Designing a minibinder against ribosome-binding factor A

The target is ribosome-binding factor A from an Armatimonadota bacterium.

Target sequence: MTRRQERVSELIRSVMSDILLREARDPRFGFLTVTEVKISADLRDATIFVSVLGEHEQAEDALRALKGATGYIRCELAKRAGLRVVPVLNFRLDPSAEHSARVLELLEKIRREEQTESATSGSGSESSETAE

Starting binder sequence: HPMSKAEARRALREMKKDIEKDYRKAKDPRLKKELKKFLRLIDEAEKDPRAGLKDMLKFWEQILEDPDLPPFDKMDLLTGLNRFGNLVVRMIQ

Modelled complex:
């Protein structure tokens, strides 16, 4: 890979990392990370590999959300300068990633239980005024 | 072929060894601190996988909100937490 390819790949990974960290609480993206970026020799196509927590269907939803954000991502790439042509972005699951359907289901149950406990404490008992 | 509970425990122990190696190699004290937290999370999950998953969510949030940790280090830690979560759930009955 040429030095220009390496520099563009690093730039794309940096932009993706910033976006995913900034948008991490958006439920459409879930638990999404960027693991690798591969750029074509002509710098016109970039493949962005991602890791997702959960089953294949949740991963497909996260990829769909990324595809829907492609215009935004390409705009951020253009803003960071240095590119004559912003590459076409292709999002793929990292083939080495482990996936489990149960993990998202269990995490949602845990999160729901914490919200119920917090709401009960905050609204029902007025923040522990009734000690038991 | 779904991973068995025993295979998940072995994979988690191997992940711990990889993180221990990363901890010894890391020069940035901010990263070393987070790697040590990750090692403690793995130890917890080996004893109580459900508590491990609950604390993984807290750790995920702490990494996202850390003002000083470089973005690439955050991304690598969060990628590791994805693998952790996918392994640990298989250890729960």
């Amino acid at each position: 890979m040429t030095r220009r390819q390496e520099r563009v790949s690093e730039l794309i990974r940096s932009v993706m990392s910033d976006i995913l960290l900034r948008e991490a609480r958006d439920p459409r993206f879930g638990f999404l990370t960027v693991t690798e970026v591969k750029i074509s020799a002509d710098l016109r196509d970039a493949t962005i590999f991602v890791s997702v927590l959960g089953e294949h269907e949740q991963a497909e939803d996260a990829l769909r959300a990324l595809k829907g954000a492609t215009g935004y991502i390409r705009c951020e790439l253009a803003k960071r300068a240095g590119l004559r042509v912003v590459p076409v972005l292709n999002f793929r699951l990292d083939p080495s990633a482990e996936h489990s359907a149960r993990v998202l289901e269990l995490l949602e149950k845990i999160r729901r239980e914490e919200q119920t406990e917090s709401a009960t404490s905050g609204s029902g008992s007025e923040s522990s005024e009734t000690a038991e | 072929h779904p991973m068995s509970k025993a295979e998940a425990r072995r994979a988690l122990r191997e992940m711990k060894k990889d993180i221990e190696k990363d901890y010894r190699k890391a020069k940035d004290p901010r990263l070393k601190k987070e790697l040590k937290k990750f090692l403690r999370l793995i130890d917890e999950a080996e004893k109580d996988p459900r508590a491990g998953l609950k604390d993984m969510l807290k750790f995920w949030e702490q990494i996202l909100e850390d003002p000083d940790l470089p973005p690439f280090d955050k991304m690598d830690l969060l990628t590791g937490l994805n693998r952790f979560g996918n392994l640990v759930v298989r250890m729960i009955q």

All structures and effects on binding here are computed predictions, not measurements.

What happens when the starting binder, our first reference, receives W60L and Q93Y? The design ranks far lower. In the reference, Trp60 of binder helix 3 rests against the target's Phe31, while the terminal Gln93 only grazes the target's Arg102. The mutant has no reliable predicted pose, so we cannot inspect its contacts or blame either mutation alone.

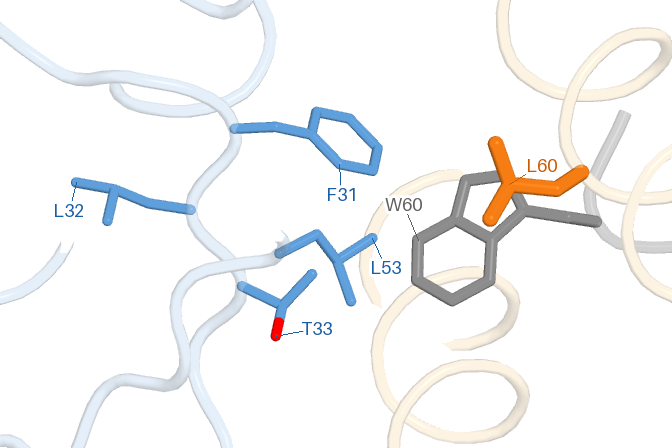
W60L near target Phe31, Leu32, Thr33 and Leu53, with the old side chain gray, the new one orange and target residues blue. In every panel, a dashed line is a polar contact in that particular model; a bond that most other predictions lack is treated as absent in the text.

What about I92N, in the binder's tail? It is predicted to be very harmful. Ile92 lies against the target's Leu106 and hydrogen-bonds through its backbone to the target's Arg102. With asparagine, the binder cannot be placed confidently. Since the backbone is chemically unchanged, losing the hydrophobic side chain is the likelier cause.

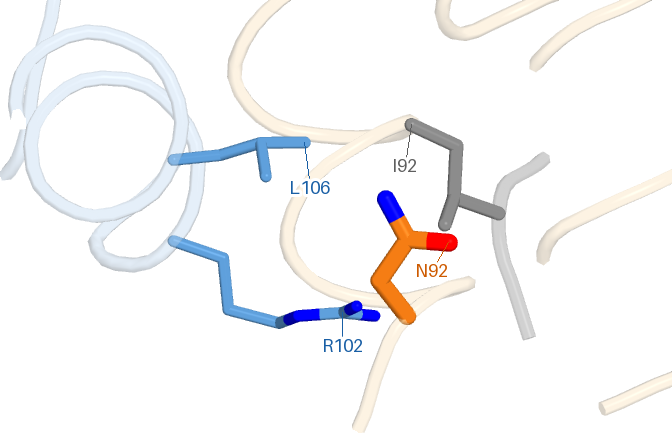
I92N overlaid on the reference pose, beside target Arg102 and Leu106.

How do W60Y and N82M fare together? They rank far lower, leaving the binding mode uncertain. Tyrosine keeps an aromatic ring at binder position 60. Methionine, however, cannot reproduce the hydrogen bonds that Asn82, in binder helix 4, makes to the target's Ser51 and Phe31 backbone. That is a plausible cost, although the pair does not isolate it.

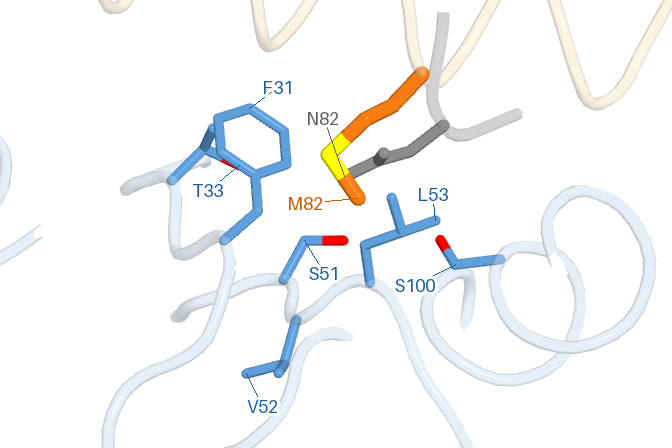
N82M among target Phe31, Thr33, Ser51, Val52 and Leu53.

What do L57A and R83K do? The design is predicted to bind worse. Binder Leu57 covers the target's Phe31 and Leu107, whereas alanine scarcely reaches Leu107. Binder Arg83 only brushes the target's Glu98, and lysine finds no lasting partner. Salt bridges from binder Glu61 and Glu65 to the target's Arg25 also vanish, so the loss may extend along helix 3.

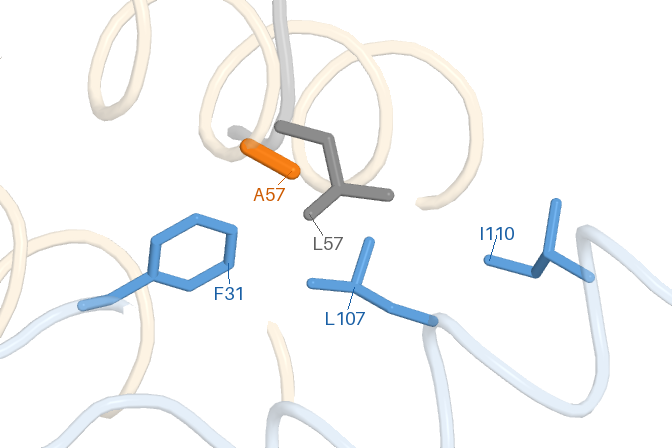
L57A with target Phe31, Leu107 and Ile110.

Next, what follows from L78Q and N86S in helix 4? The design ranks far below the reference and yields no dependable pose. Binder Leu78 has only slight contact with the target's Leu21 and Thr33, while Asn86 lies against the target's Glu98 and His99 and hydrogen-bonds to the Glu98 backbone. Serine may be too short, or glutamine may disturb the binder's own packing.

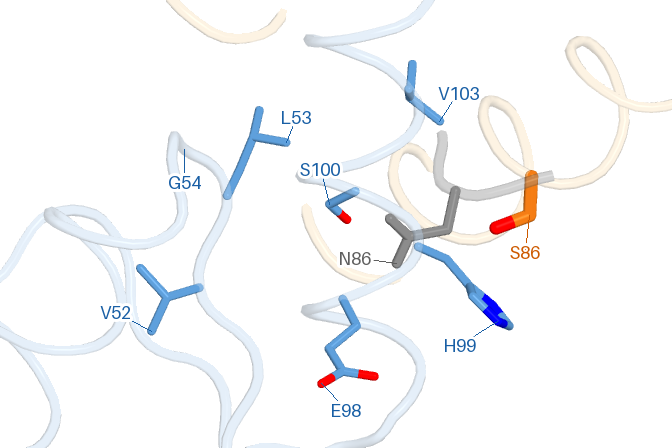
N86S near target Leu53, Gly54, Glu98, His99 and Ser100.

And W60H on its own? It is predicted to be helpful and becomes the reference. Like tryptophan, histidine sits against the target's Phe31. Binder Leu53 gains contact with target Leu107, while binder Leu57 leaves Phe31 and Ile92 loses its backbone hydrogen bond. A smaller ring may let helix 3 settle differently, but these mixed changes do not clearly explain the gain.

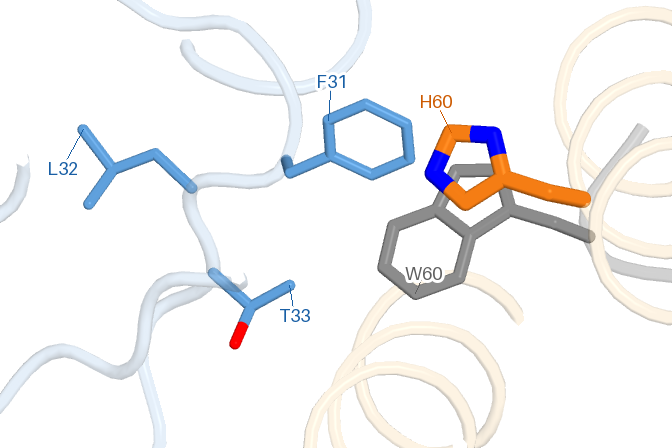
W60H beside target Phe31, Leu32 and Thr33.

With His60 in place, what do P71S and V89A bring? The design is predicted to bind better, and both mutations are carried forward. Binder Pro71 only skims the target helix bearing Ser17 and Asp18, whereas serine's hydroxyl allows a hydrogen bond to Asp18. At the other end of binder helix 4, Ala89 keeps valine's contact with target Val103 but gives up Leu106. The new bond may help, though neither mutation is tested alone.

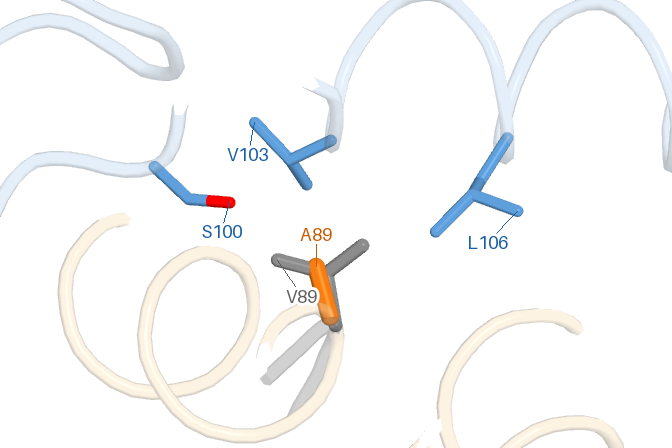
V89A with target Ser100, Val103 and Leu106.

How does the interface respond to L57Q? The design ranks far lower. Binder Leu57 now lies against the target's Leu107 and Arg111, and glutamine retains only Leu107. Binder Lys54 gains a salt bridge to target Glu114, yet that does not compensate. Placing a polar amide against a hydrophobic surface is probably the cost.

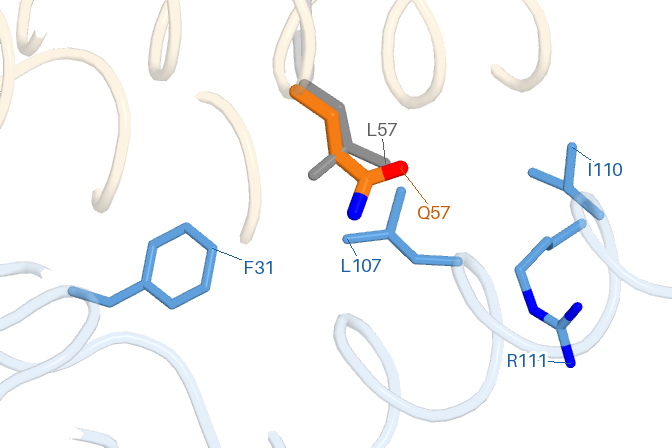
L57Q among target Phe31, Leu107, Ile110 and Arg111.

What is the effect of M56W with L87R? The pair is predicted to be harmful. Binder Met56 touches the target's Leu107, and tryptophan extends to Phe31, Leu53 and Val103 as well. Binder Arg87 has less contact with target Glu98 than leucine had. Meanwhile the binder loses its Glu61 salt bridge to target Arg25 and its Asn82 bond to the target's Ser51 side chain. The bulky ring may gain packing by displacing its neighbours.

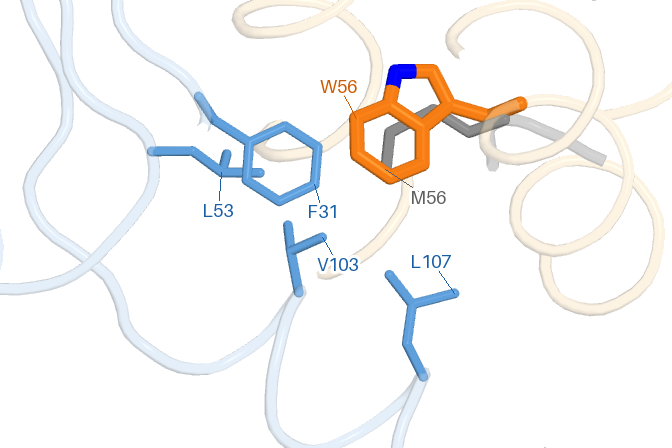
M56W with target Phe31, Leu53, Val103 and Leu107.

Where do E61K and L64V leave us? They rank below the reference. Valine preserves binder Leu64's contact with the target's Ala24. Lysine, though, replaces binder Glu61's salt bridge to target Arg25 with no stable contact, and the bridge from binder Glu65 goes too. Reversing the charge beside an arginine is the likelier culprit.

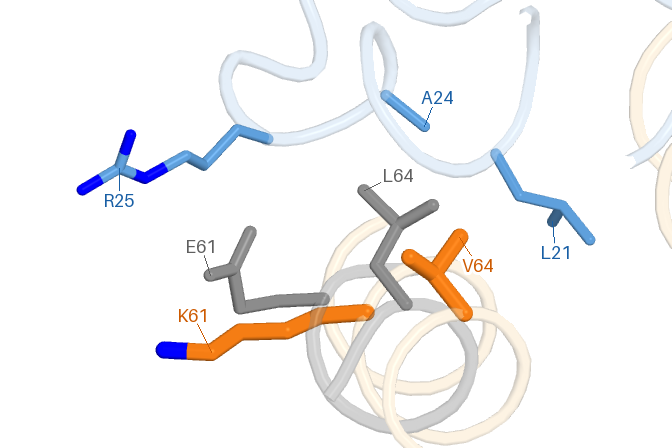
L64V and E61K near target Leu21, Ala24 and Arg25.

What does N86Y change? It is predicted to be harmless but no help, so Asn86 stays. That binder asparagine hydrogen-bonds to the target backbone at Gly54, Glu98 and Ser100. Tyrosine drops these bonds and lies against target Glu98, His99 and Ser100, while binder Arg90 loses its bond to the His99 backbone. Broader packing apparently offsets the lost polar contacts.

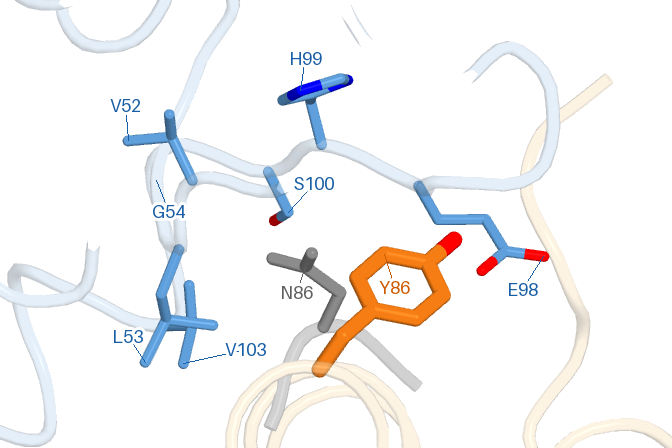
N86Y near target Gly54, Glu98, His99 and Ser100.

How about G85E and A89R? The design is predicted to bind far worse. Binder Gly85 just reaches the target's Leu53 and Val103, and Ala89 rests on Val103. No trustworthy pose emerges for the mutant, but long, charged side chains seem ill suited to such a close, hydrophobic approach. Either mutation could be responsible.

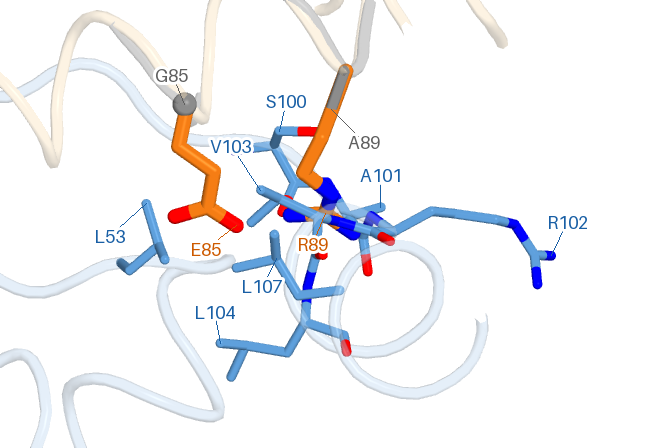
A89R and G85E overlaid on the reference pose, near target Leu53, Ser100, Arg102 and Val103.

What comes of F72V and G85A? The design ranks higher and takes over as the reference. Binder Phe72 has only marginal contact with target Arg13, whereas valine settles against Ser14. Alanine at binder position 85 brings a methyl group to the target's Leu53 and generally favors a helix more than glycine does. Both plausibly improve the fit, though their shares are unknown.

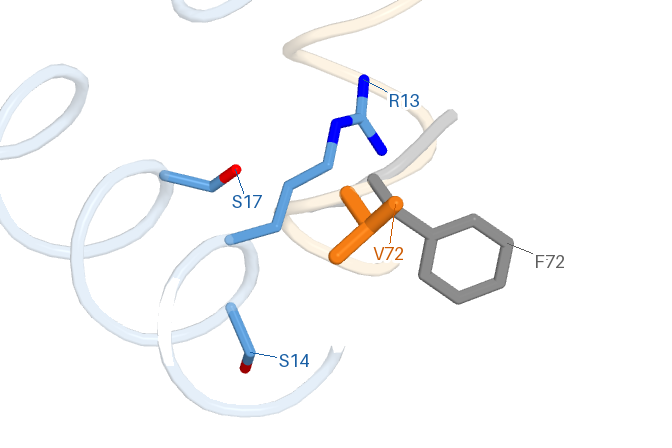
F72V beside target Arg13, Ser14 and Ser17.

What do K54R and K58R accomplish in helix 3? The ranking is essentially unchanged, and the lysines stay. Binder Arg54 repeats lysine's packing against target Ile110 and Glu114 and its salt bridge to Glu114. Binder Arg58 adds a bridge to the same glutamate, where lysine had no regular contact. Perhaps a carboxylate that is already paired offers little more.

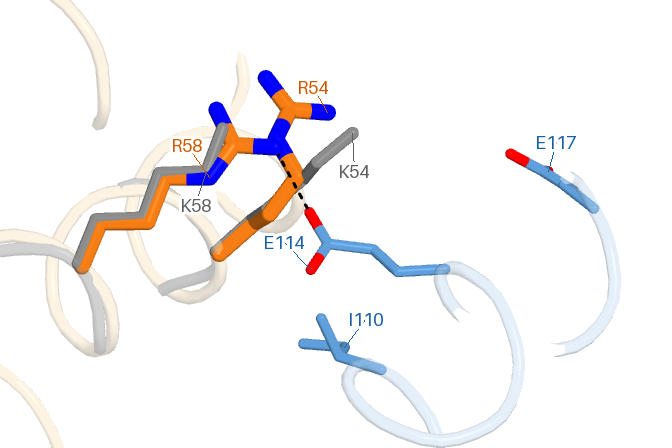
K54R and K58R with target Ile110, Glu114 and Glu117.

How does the binder fare with M75Q and N82I? It is predicted to bind much worse. Binder Met75 nestles among the target's Ser17, Leu20, Leu21, Thr33 and Val34. Glutamine bonds to the Val34 backbone but no longer reaches Leu20. Binder Ile82 packs against target Phe31 and Ser51 through Leu53, without asparagine's hydrogen bonds. Each may have the wrong chemistry, one polar in a greasy pocket and the other greasy among polar partners.

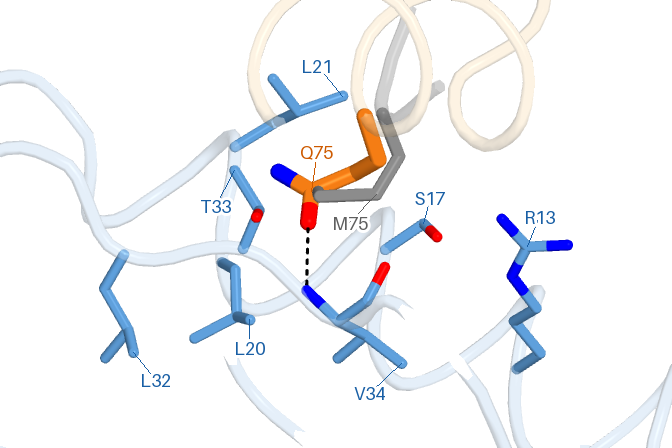
M75Q among target Ser17, Leu20, Leu21, Thr33 and Val34.

What if S71P and A89V restore the starting residues? The design ranks about level with the reference, which keeps Ser71 and Ala89. Binder Pro71 touches target Ser17 and Asp18 without the hydrogen bond. Binder Val89 regains target Leu106 as binder Ile92 loses it. The pair's earlier advantage thus seems to depend on context, since Val72 and Ala85 are now present.

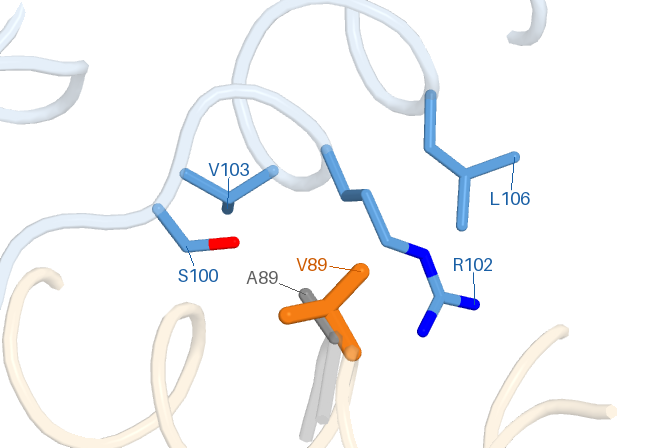
A89V with target Ser100, Arg102, Val103 and Leu106.

What should we expect from M56L and E61H? They are predicted to be harmful. Leucine at binder position 56 hardly reaches the target's Leu107, which the longer methionine contacts well. Binder His61 loses glutamate's salt bridge to target Arg25 and gains no steady substitute. Either loss could matter, and binder Arg90 and Ile92 also give up contacts farther away.

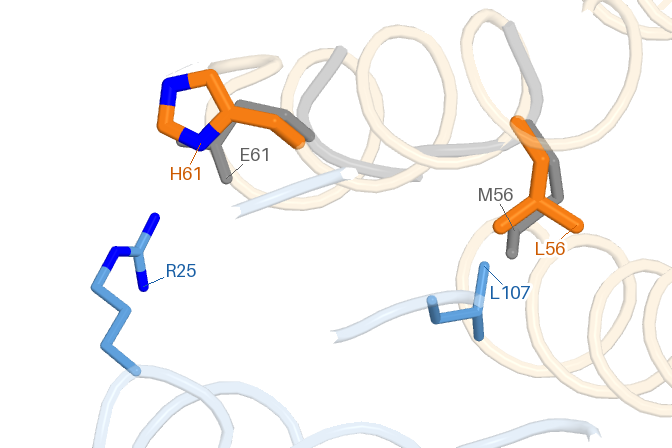
M56L and E61H with target Arg25 and Leu107.

And L57A by itself? It ranks lower. Binder Leu57 spans the target's Leu107 and Arg111, while alanine keeps only a glancing contact with Leu107. Taken with the glutamine result, this suggests that the position needs both reach and hydrophobic character.

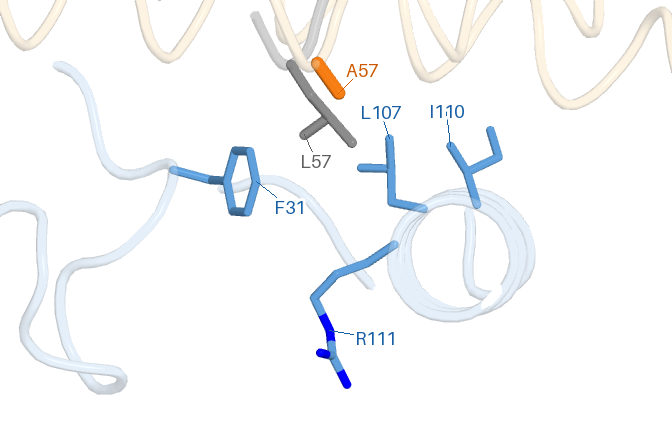
L57A near target Phe31, Leu107, Ile110 and Arg111.

The best design overall carries W60H, P71S, F72V, G85A and V89A. It ranks far above the start, and its interface is predicted with confidence.

Final binder sequence: HPMSKAEARRALREMKKDIEKDYRKAKDPRLKKELKKFLRLIDEAEKDPRAGLKDMLKFHEQILEDPDLPSVDKMDLLTGLNRFANLVARMIQ

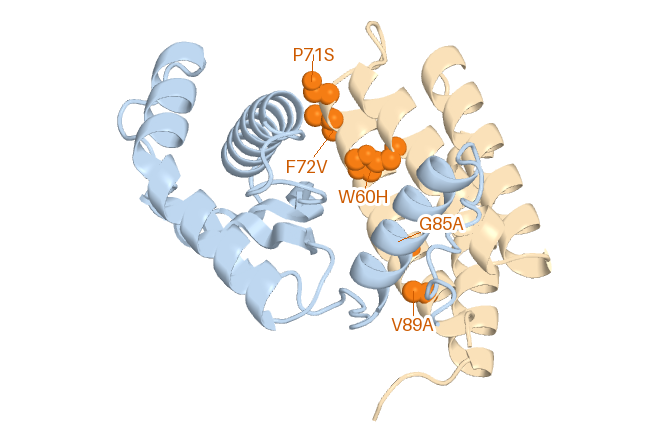
The final complex, with the target pale blue, the binder pale orange and side chains that differ from the start as orange spheres.

So what does this target want? The predictions favor hydrophobic cover for its Leu106, Leu107 and Ile110, supplied by binder Leu53, Met56, Leu57 and Ile92. The evidence is most direct for Leu57 and Ile92, where single polar substitutions rank far lower. At binder position 60, histidine is preferred to tryptophan against target Phe31.

Along binder helix 4, the favored pattern, drawn mostly from paired mutations, is Val72 against target Ser14, Met75 in the pocket by target Leu20 and Leu21, and Asn82 hydrogen-bonding to target Phe31 and Ser51. Small nonpolar residues suit binder positions 85 and 89, facing target Leu53 and Val103. Binder position 86 accepts asparagine or tyrosine, and the edge of Ser71 with Ala89 depends on context.

The best model also pairs binder Glu61 and Glu65 with target Arg25, binder Asp76 with target Arg13, and binder Arg50 and Lys54 with target Glu113 and Glu114. The predictions argue against removing the acid at binder position 61, placing long charged residues at 85 and 89 together, or assuming that more contacts make a better design.